# Charge and packing at the surface of a DUF7878 domain

A surface that mixes charged and nonpolar groups poses a double problem. Its partner must cover the oily side chains while compensating every charge that it takes away from water. The target here, a DUF7878 domain-containing protein from Thalassospira alkalitolerans, offered such a surface to a 78-residue minibinder. Every structure and binding outcome described here was computed, not measured.

Target sequence: MMHINYKIQMLPIRKERYRLISDTEGWLSIEIDDVNIFFCDGVLLIEFARVLANWINNLGERQEDFVYNSMDFEDSPLIIIRKNSEYFLESAITGIEKKYEISLNEFIDSAKVFLIKIKNELIQSGIDFSKYDSFEPINF

Starting binder: MSRFFLKDGKYIVARQIIFLYIEKGLLSKKEMLEIRRKAKEKGIEYVVRKYKDKTLDDPEDRKFFEELYKYFEKLLKE

Folding the sequences together gives this model.
């Protein structure tokens, strides 16, 4: 069973254009069968969530690889690559030398759970997504 | 791998400026890759200065950028 875990460690102090995406930071991890296979600190969690949600929403059209590129990282923190109907999770920044074979459907299901969970936590922290979407595209 | 931005006021303001450019489509794919590398090599202030003259067609965006850039310059002097 795959789990995408996170912890919000920083939230914006001020409400300004782009402060929500630039100031919401924390760590991100992935477990498969209770084994941690990926961990990254200092992730812009809303940046990641937007990339993930957009990729999920477009899966039926193009079957593109998942590639998370971050303005904060020189190399992609997380990639999913398709090879011969198999899917592999890779990271350029964690020092992981192995490609981890994954179930695409398990990743999609765990990603949807992650997106719901983090959005609810942000709302409970006082973030009004309807207001921010009017001046910066942050909805996921 | 290490992050190439420090967590402080000037760093956060620099992120705001870069996100503005990204949202407005003012950075080519090459420029986006270069930003990540140059920020690591020369610091975020170099990157902001290099791209400060990008053309913003919307007057509200120009005003926002000017206010952010002034504040960024102030933080650099501290």
């Amino acid at each position: 069973m795959m789990h995408i875990n996170y912890k919000i460690q920083m939230l914006p102090i001020r409400k300004e254009r782009y402060r929500l995406i630039s100031d919401t930071e924390g760590w991100l991890s992935i477990e498969i069968d209770d084994v941690n296979i990926f961990f990254c600190d200092g992730v812009l969690l809303i940046e990641f969530a937007r990339v993930l949600a957009n990729w999920i929403n477009n899966l039926g059209e193009r079957q593109e690889d998942f590639v998370y590129n971050s303005m904060d990282f020189e190399d992609s923190p997380l990639i999913i690559i398709r090879k011969n109907s198999e899917y592999f999770l890779e990271s350029a920044i964690t020092g992981i030398e192995k490609k981890y074979e994954i179930s695409l459907n398990e990743f999609i299901d765990s990603a949807k759970v992650f997106l719901i969970k983090i959005k609810n936590e942000l709302i409970q922290s006082g973030i009004d997504f309807s207001k921010y979407d009017s001046f910066e595209p942050i909805n996921f | 791998m290490s992050r190439f931005f420090l967590k402080d006021g000037k760093y956060i303001v620099a992120r705001q400026i870069i996100f503005l450019y990204i949202e407005k489509g003012l950075l080519s794919k090459k420029e986006m890759l270069e930003i990540r590398r140059k920020a690591k090599e020369k610091g975020i202030e170099y990157v902001v200065r290099k791209y400060k003259d990008k053309t913003l067609d919307d007057p509200e965006d120009r005003k926002f950028f000017e206010e952010l850039y002034k504040y960024f310059e102030k933080l650099l002097k501290e």

The binder's N-terminal loop and first helix faced the target's acidic E25 and D72, its nonpolar I21, L44 and M71, and a helical stretch bearing R17, Y18 and R19. Each mutant was made from the incumbent, the best binder so far, and compared with it.

## 1. F5→D and Q16→F

The binder's loop residue F5 packed on target M71 and D72. Q16, in the first helix, hydrogen-bonded to target E16 and the R17 backbone and lay against Y18 and R19. The predicted call on the pair was worse. No reliable pose emerged. A carboxylate near target D72 or the loss of glutamine's hydrogen bonds could have been responsible.

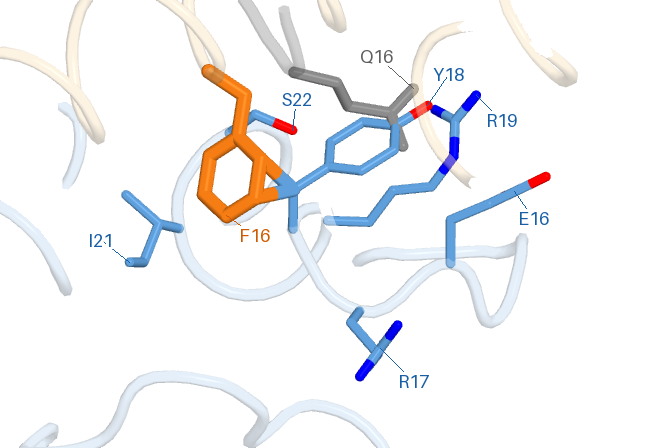
Q16→F beside target E16, R17, Y18 and R19, with the old side chain gray, the new one orange and target residues blue. Throughout, dashed lines are the polar contacts of just the one model drawn; the text counts only contacts that most of the models share.

## 2. R3→E

Binder R3 formed salt bridges with target E25 and D72 and rested on G42. The computed verdict was that binding worsened. The mutant could not be placed with confidence, plausibly because reversing the charge set one acid against two others.

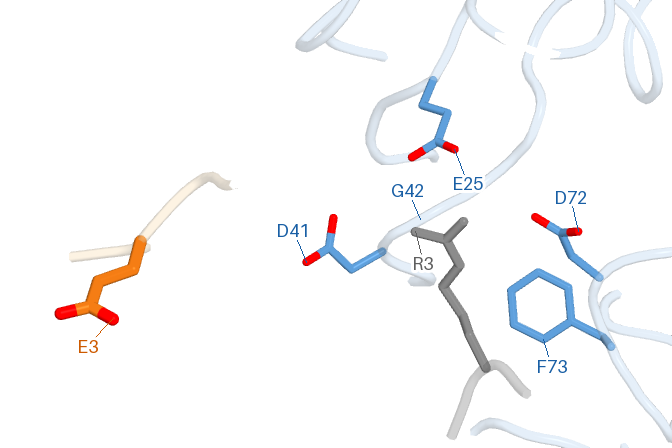
R3→E, overlaid on the earlier pose, near target E25, G42 and D72.

## 3. R37→E

R37, in the binder's second helix, only grazed target E74. With glutamate there, predicted binding fell below the incumbent's. The pose became uncertain. So slight a contact explained little, although added negative charge may have been unwelcome near an acidic loop.

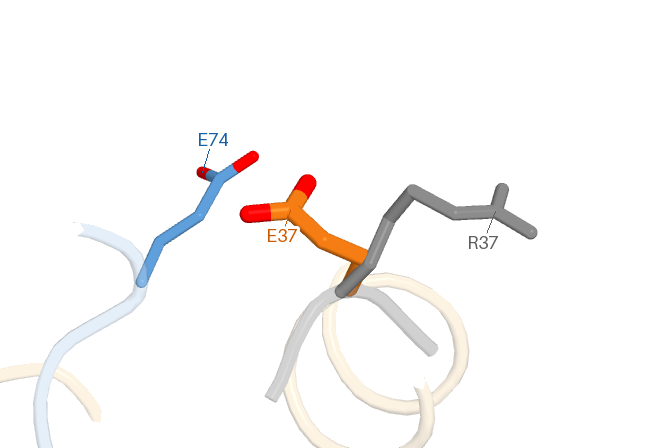
R37→E, overlaid on the earlier pose, near target E74.

## 4. F4→E and I18→A

Binder F4 lay along target D72, F73 and E74, while I18, in the first helix, packed on M71. The prediction showed essentially no difference, and the incumbent stayed. E4 made no lasting contact, A18 still reached M71, and binder R3 lost its bridge to target E25. Neither large side chain appeared essential, at least in this combination.

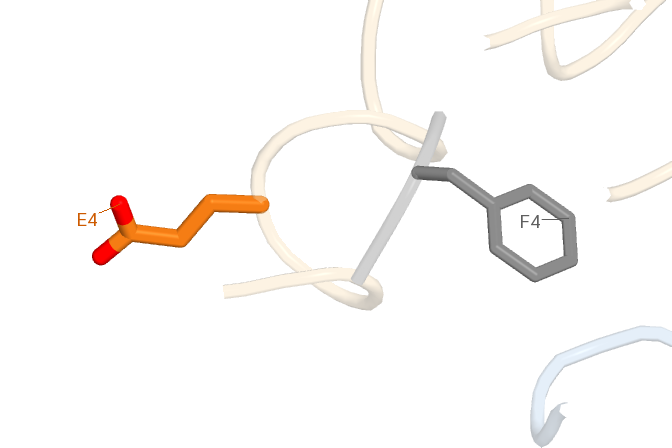
F4→E, with the old binder overlaid on the new pose and no target residue close enough to draw.

## 5. S2→A and I18→K

The binder's S2 brushed target F73, and I18 covered M71. Modelled binding worsened with this pair, and no dependable pose was found. Since alanine had been tolerated at position 18, lysine's charge beside the methionine was a plausible cause, but S2→A could not be cleared.

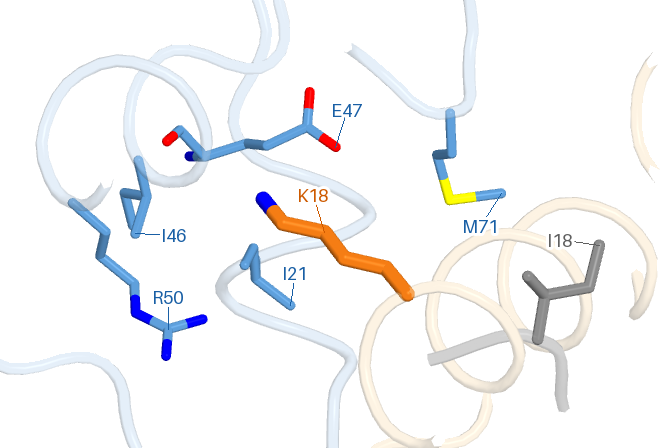
I18→K, overlaid on the earlier pose, near target I21, E47, R50 and M71.

## 6. R3→L and Y11→F

Binder R3 bridged target E25 and D72, whereas Y11, in the first helix, made only marginal contact with D72. Predicted binding went down relative to the incumbent. The arrangement of the complex was unresolved. Both mutations removed polar groups facing carboxylates, and the result fitted a need for positive charge at position 3 without proving it.

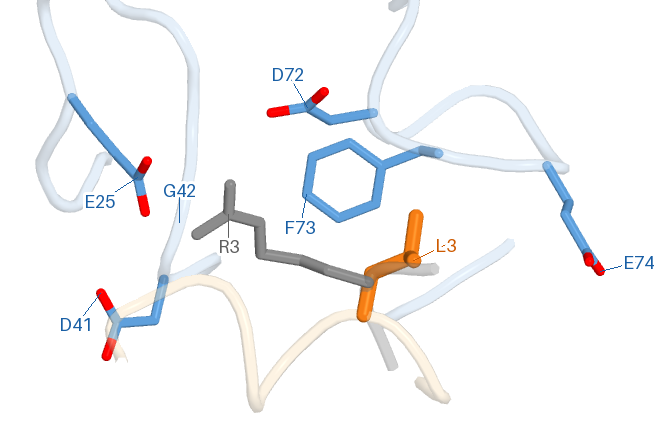
R3→L near target E25, G42, D72 and F73.

## 7. R15→H

From the binder's first helix, R15 formed salt bridges with target E25 and D72, hydrogen-bonded to the S22 backbone, and packed on S22, L44 and M71. The computed call on histidine was far worse. No trustworthy pose remained. Shorter and mostly neutral, histidine probably could not replace a side chain that served both the acids and the nonpolar patch.

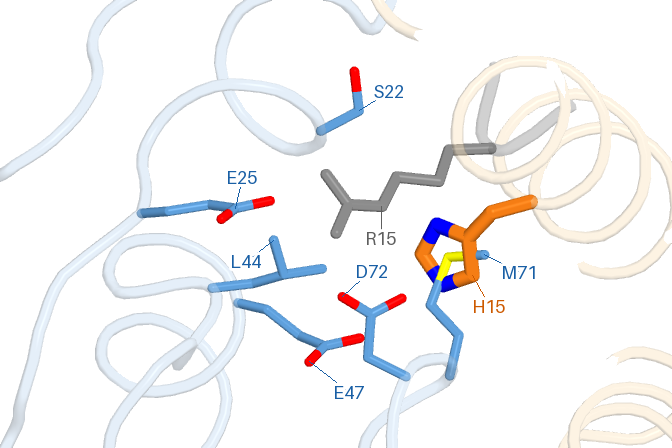
R15→H, overlaid on the earlier pose, among target S22, E25, L44, M71 and D72.

## 8. K7→R and Y71→F

The binder's loop residue K7 lay against target E25 in a salt bridge. Binder Y71, in the fourth helix, had no persistent target contact. The predicted verdict was weaker binding, with no well-defined pose. Both mutations were conservative, and the contacts did not explain the loss.

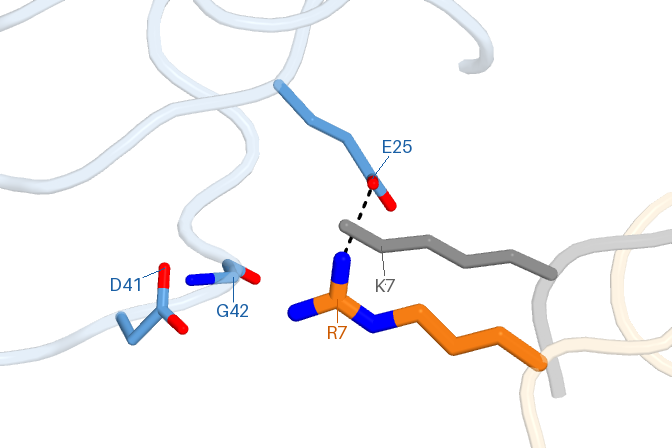
K7→R near target E25, D41 and G42.

## 9. M1→F

The binder's first residue packed on target I93. With phenylalanine in its place, modelled binding dropped against the incumbent. The binder's position was left in doubt. A rigid ring may have fitted less readily than a flexible methionine.

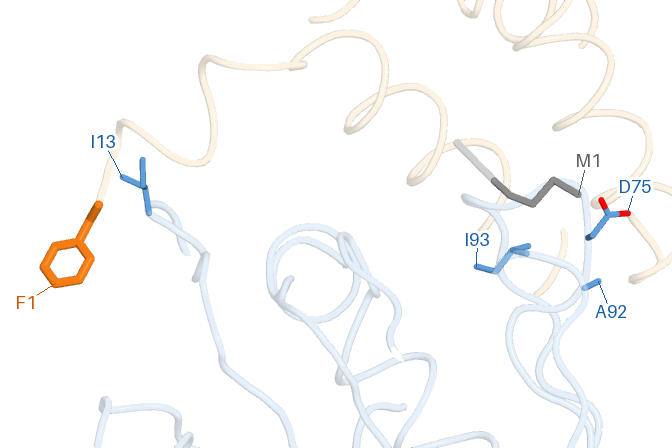
M1→F, overlaid on the earlier pose, near target I13, A92 and I93.

## 10. R15→D and Q16→H

Binder R15 engaged target E25, D72 and the adjoining nonpolar patch, while Q16 hydrogen-bonded to target E16 and the R17 backbone. The pair was predicted to be far worse. It yielded no convincing pose. Losing R15 was probably sufficient, given mutant 7, so little could be learned about histidine at position 16.

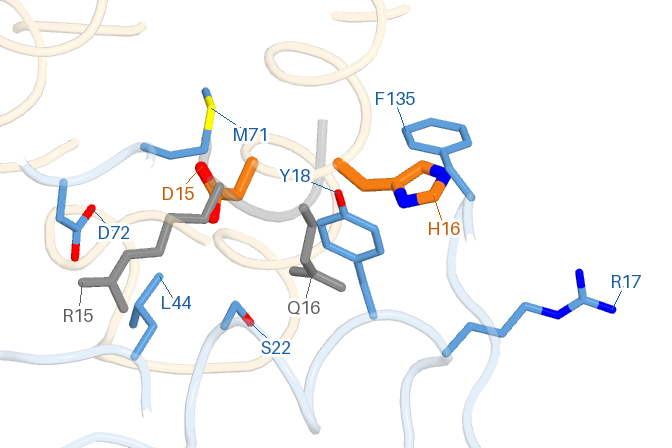
R15→D and Q16→H near target R17, Y18, S22, L44, M71 and D72.

## 11. E23→Q and F64→Y

E23, in the binder's first helix, packed on target Y18 and P137. F64, in the fourth, packed on target R17 and Y18. By computation, binding worsened, and the pose was unreliable. The cost of removing a charge could not be separated from that of adding a hydroxyl.

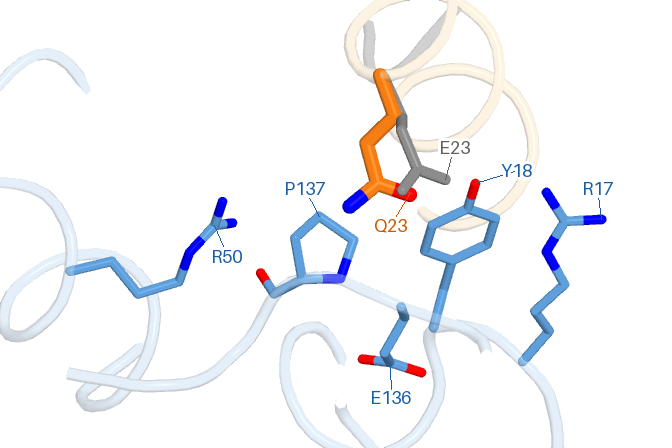
E23→Q, overlaid on the earlier pose, near target Y18, R50 and P137.

## 12. E23→A

This mutation alone trimmed the binder glutamate that lay on target Y18 and P137. Predicted binding was lower than the incumbent's. Again no pose could be trusted. Both replacements at position 23 had removed the carboxylate, suggesting that its charge mattered, perhaps because target R50 was nearby.

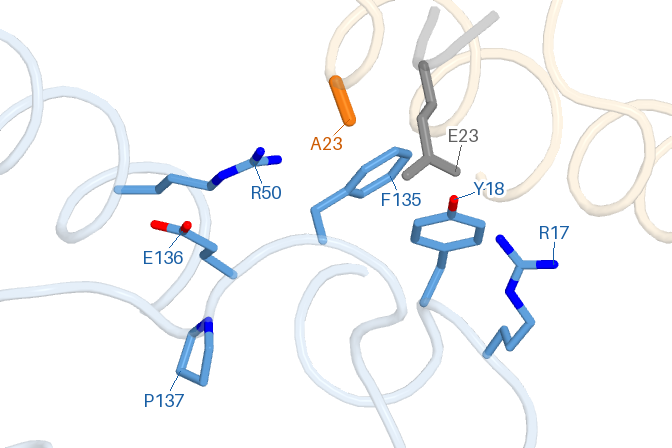
E23→A near target R17, Y18, R50 and P137.

## 13. Q16→R

Binder Q16 hydrogen-bonded to target E16 and the R17 backbone and packed on Y18 and R19. The predicted call on arginine was far better, and this mutant became the incumbent.

R16 gave up those hydrogen bonds but kept the packing and formed a salt bridge with target D23. Reaching that acid apparently outweighed the like charge of nearby target R19. Elsewhere, binder Y11 packed on target D72 and hydrogen-bonded to the M71 backbone, and binder E23 met target I21. The binder also lost contacts, R3 with target E25, I12 with R19 and R15's packing on S22, so the gain may have reflected a wider adjustment.

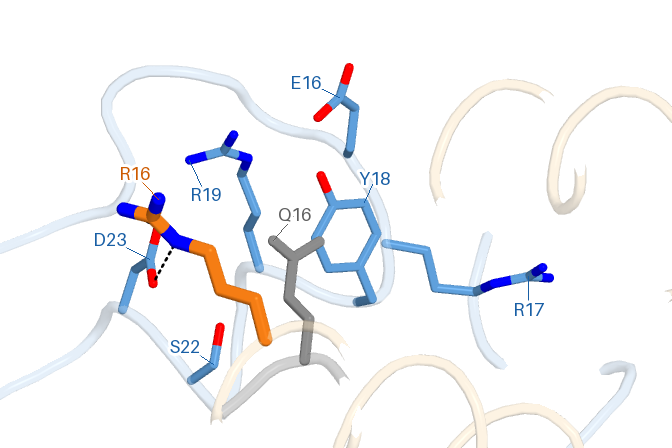
Q16→R near target E16, Y18, R19 and D23.

## 14. K10→V and Y11→R

In the new incumbent, K10 had no stable target contact. Y11 packed on target M71 and D72, hydrogen-bonding to the former's backbone and to the latter. The computed verdict was that binding worsened greatly.

The pose shifted, V10 stayed out of contact, and R11 scarcely reached target E25 and D72. Binder D8 and R16 gained salt bridges to target R19 and E16, but binder R3 and F4 lost contacts along target D72–E74, including a backbone hydrogen bond. The tyrosine may have helped seat the binder against that loop.

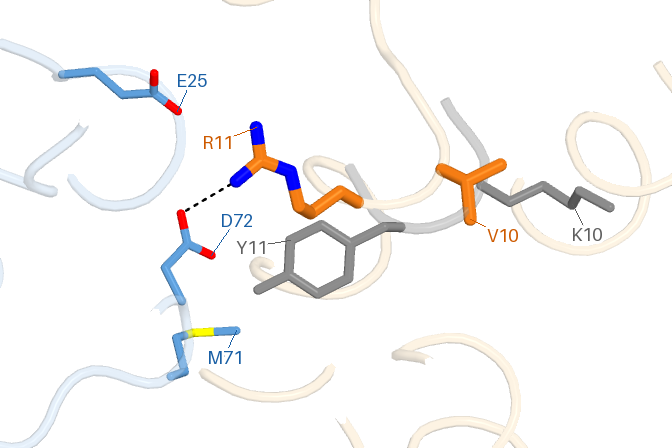
K10→V and Y11→R near target E25, M71 and D72.

## 15. Y11→R

Here the binder tyrosine that held target M71 and D72 was replaced alone. Modelled binding fell far below the incumbent's, and no clear pose formed. This mutation therefore sufficed for a large loss, suggesting that positive charge could not substitute for the ring and its hydroxyl.

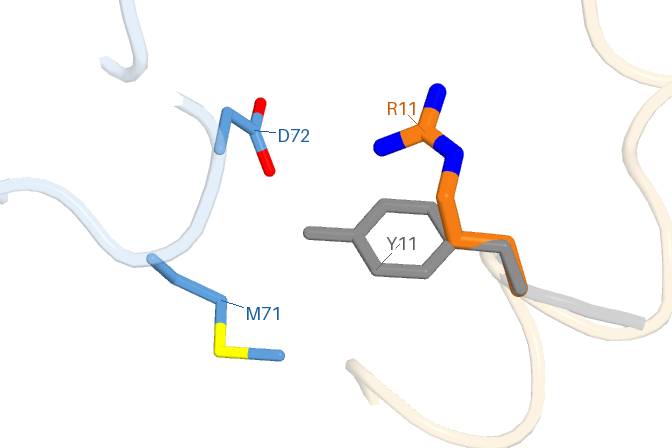
Y11→R, overlaid on the earlier pose, near target M71 and D72.

## 16. L33→F and R36→K

In the binder's second helix, L33 skimmed target N69. R36 packed on target M71 and hydrogen-bonded to the backbone of S70, M71 and F73. The pair was predicted to be worse.

F33 made no sustained contact. K36 kept the packing and the S70 and F73 bonds, exchanging the M71 bond for one to N69, while binder E23 left target I21. These modest changes pointed to no clear cause.

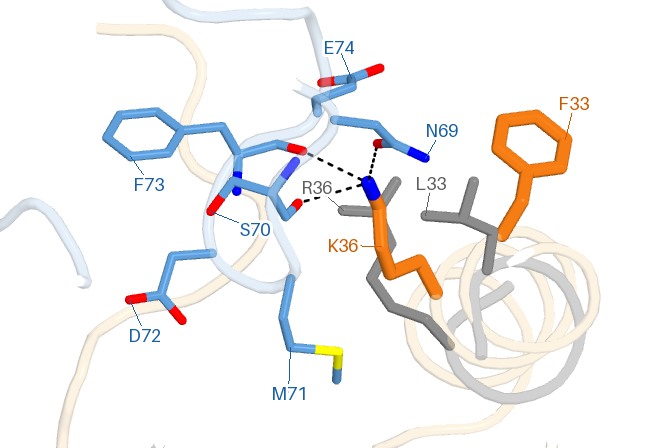
L33→F and R36→K beside target N69, S70, M71 and F73.

## 17. L27→I and R36→L

The binder's loop residue L27 had no regular target contact, while R36 bonded to the target backbone around M71 and packed on that residue. By prediction, binding improved. Both mutations joined Q16→R in the new incumbent.

I27 remained off the interface, and L36 kept only the packing on M71. Binder F4 now also reached M71, and binder D61 hydrogen-bonded to and packed on target Y18, which binder R16 and L68 released. Leucine may have covered the methionine without the cost of desolvating a charge, but neither mutation was tested alone.

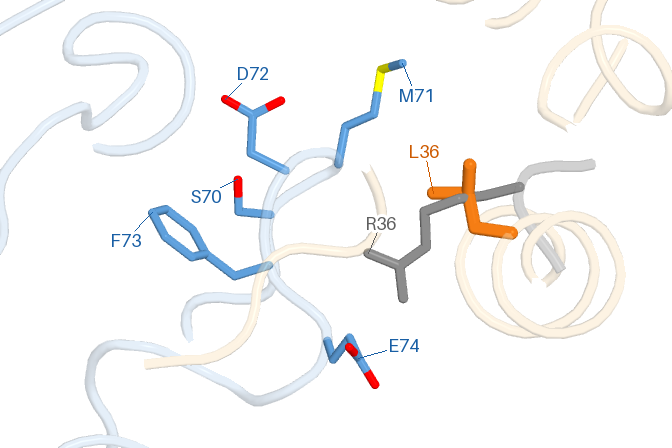
R36→L beside target S70, M71, D72 and F73.

## 18. Y11→R

In this incumbent, Y11 packed on target D72 and hydrogen-bonded to it. With arginine there, predicted binding was sharply down.

R11 formed salt bridges with target E25 and D72, and binder F19 gained contact with target Y18. However, binder R3 lost its bridge to D72, F19 left target L44, and binder D61 stopped packing on Y18. The extra arginine may have competed for acids that already had partners.

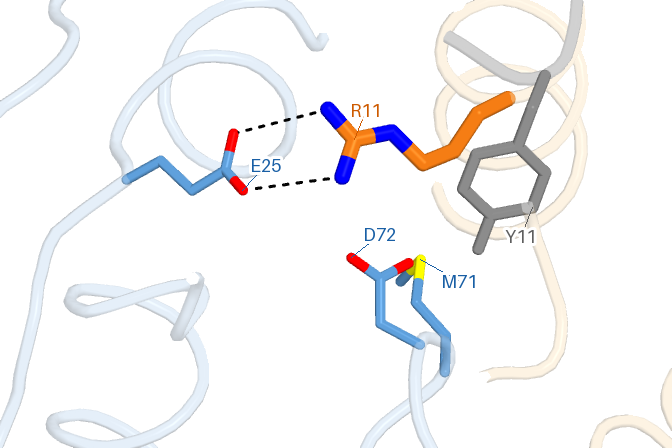
Y11→R near target E25, M71 and D72.

## 19. K10→V and Y11→R

Binder K10 still lay off the interface, and Y11 still held target D72. The computed call on the pair was far worse. No credible pose was obtained. The loss of tyrosine was the likely cause, since Y11→R alone had been very costly.

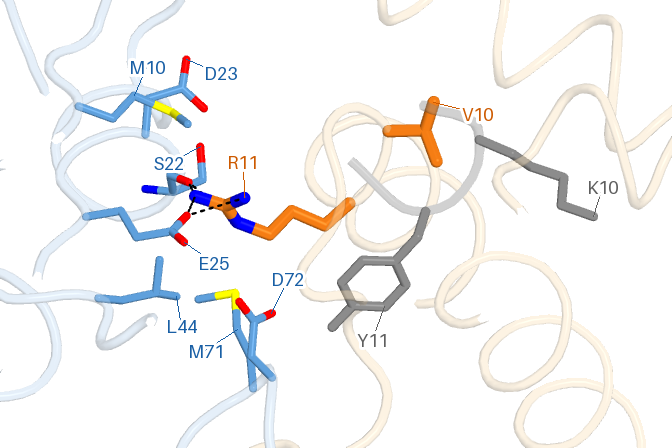
K10→V and Y11→R near target D23, E25, M71 and D72.

## What the target asked of a binder

Mutant 17, carrying Q16→R, L27→I and R36→L, was the best overall. Its interface was modelled with confidence, and it was predicted to bind far better than the starting design.

Final binder: MSRFFLKDGKYIVARRIIFLYIEKGLISKKEMLEILRKAKEKGIEYVVRKYKDKTLDDPEDRKFFEELYKYFEKLLKE

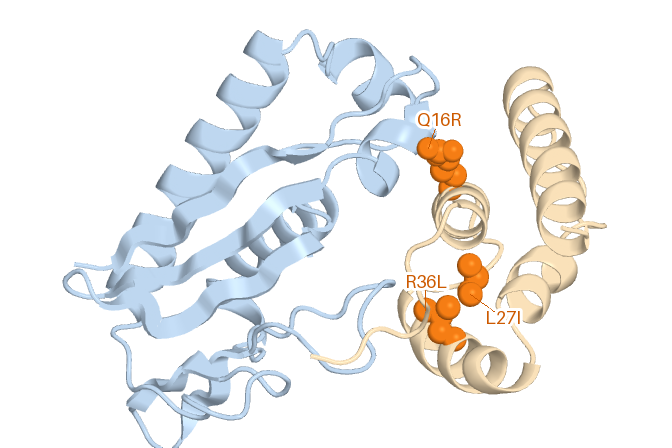
The final complex, with the target pale blue, the binder pale orange and the side chains changed from the start as orange spheres.

The predictions favored precisely placed positive charges on the binder: R15 between target E25 and D72, R3 at D72, and R16 reaching D23. K7 also paired with target E25. Among these charges, position 11 was best left as tyrosine, packing on target D72 and hydrogen-bonding to it.

Around target M71, the favored design was largely nonpolar, using binder F4, I18, F19, M32 and L36, with F19 extending to target I21 and L44. F4 and I18 tolerated joint replacement, and L36 was supported only in combination with I27. Methionine was preferred to phenylalanine at position 1, against target I93. The target's basic side was met by acids, binder E23 pairing with R50 and binder D58 and D61 with R17, while binder L20 and F64 lay on target Y18. Of these, only E23 was mutated alone.

The predictions argued most strongly against replacing R15 or putting arginine at position 11, even where it made new salt bridges. They also disfavored acids at positions 3 and 37, near the target's own carboxylates, and removal of the glutamate at position 23.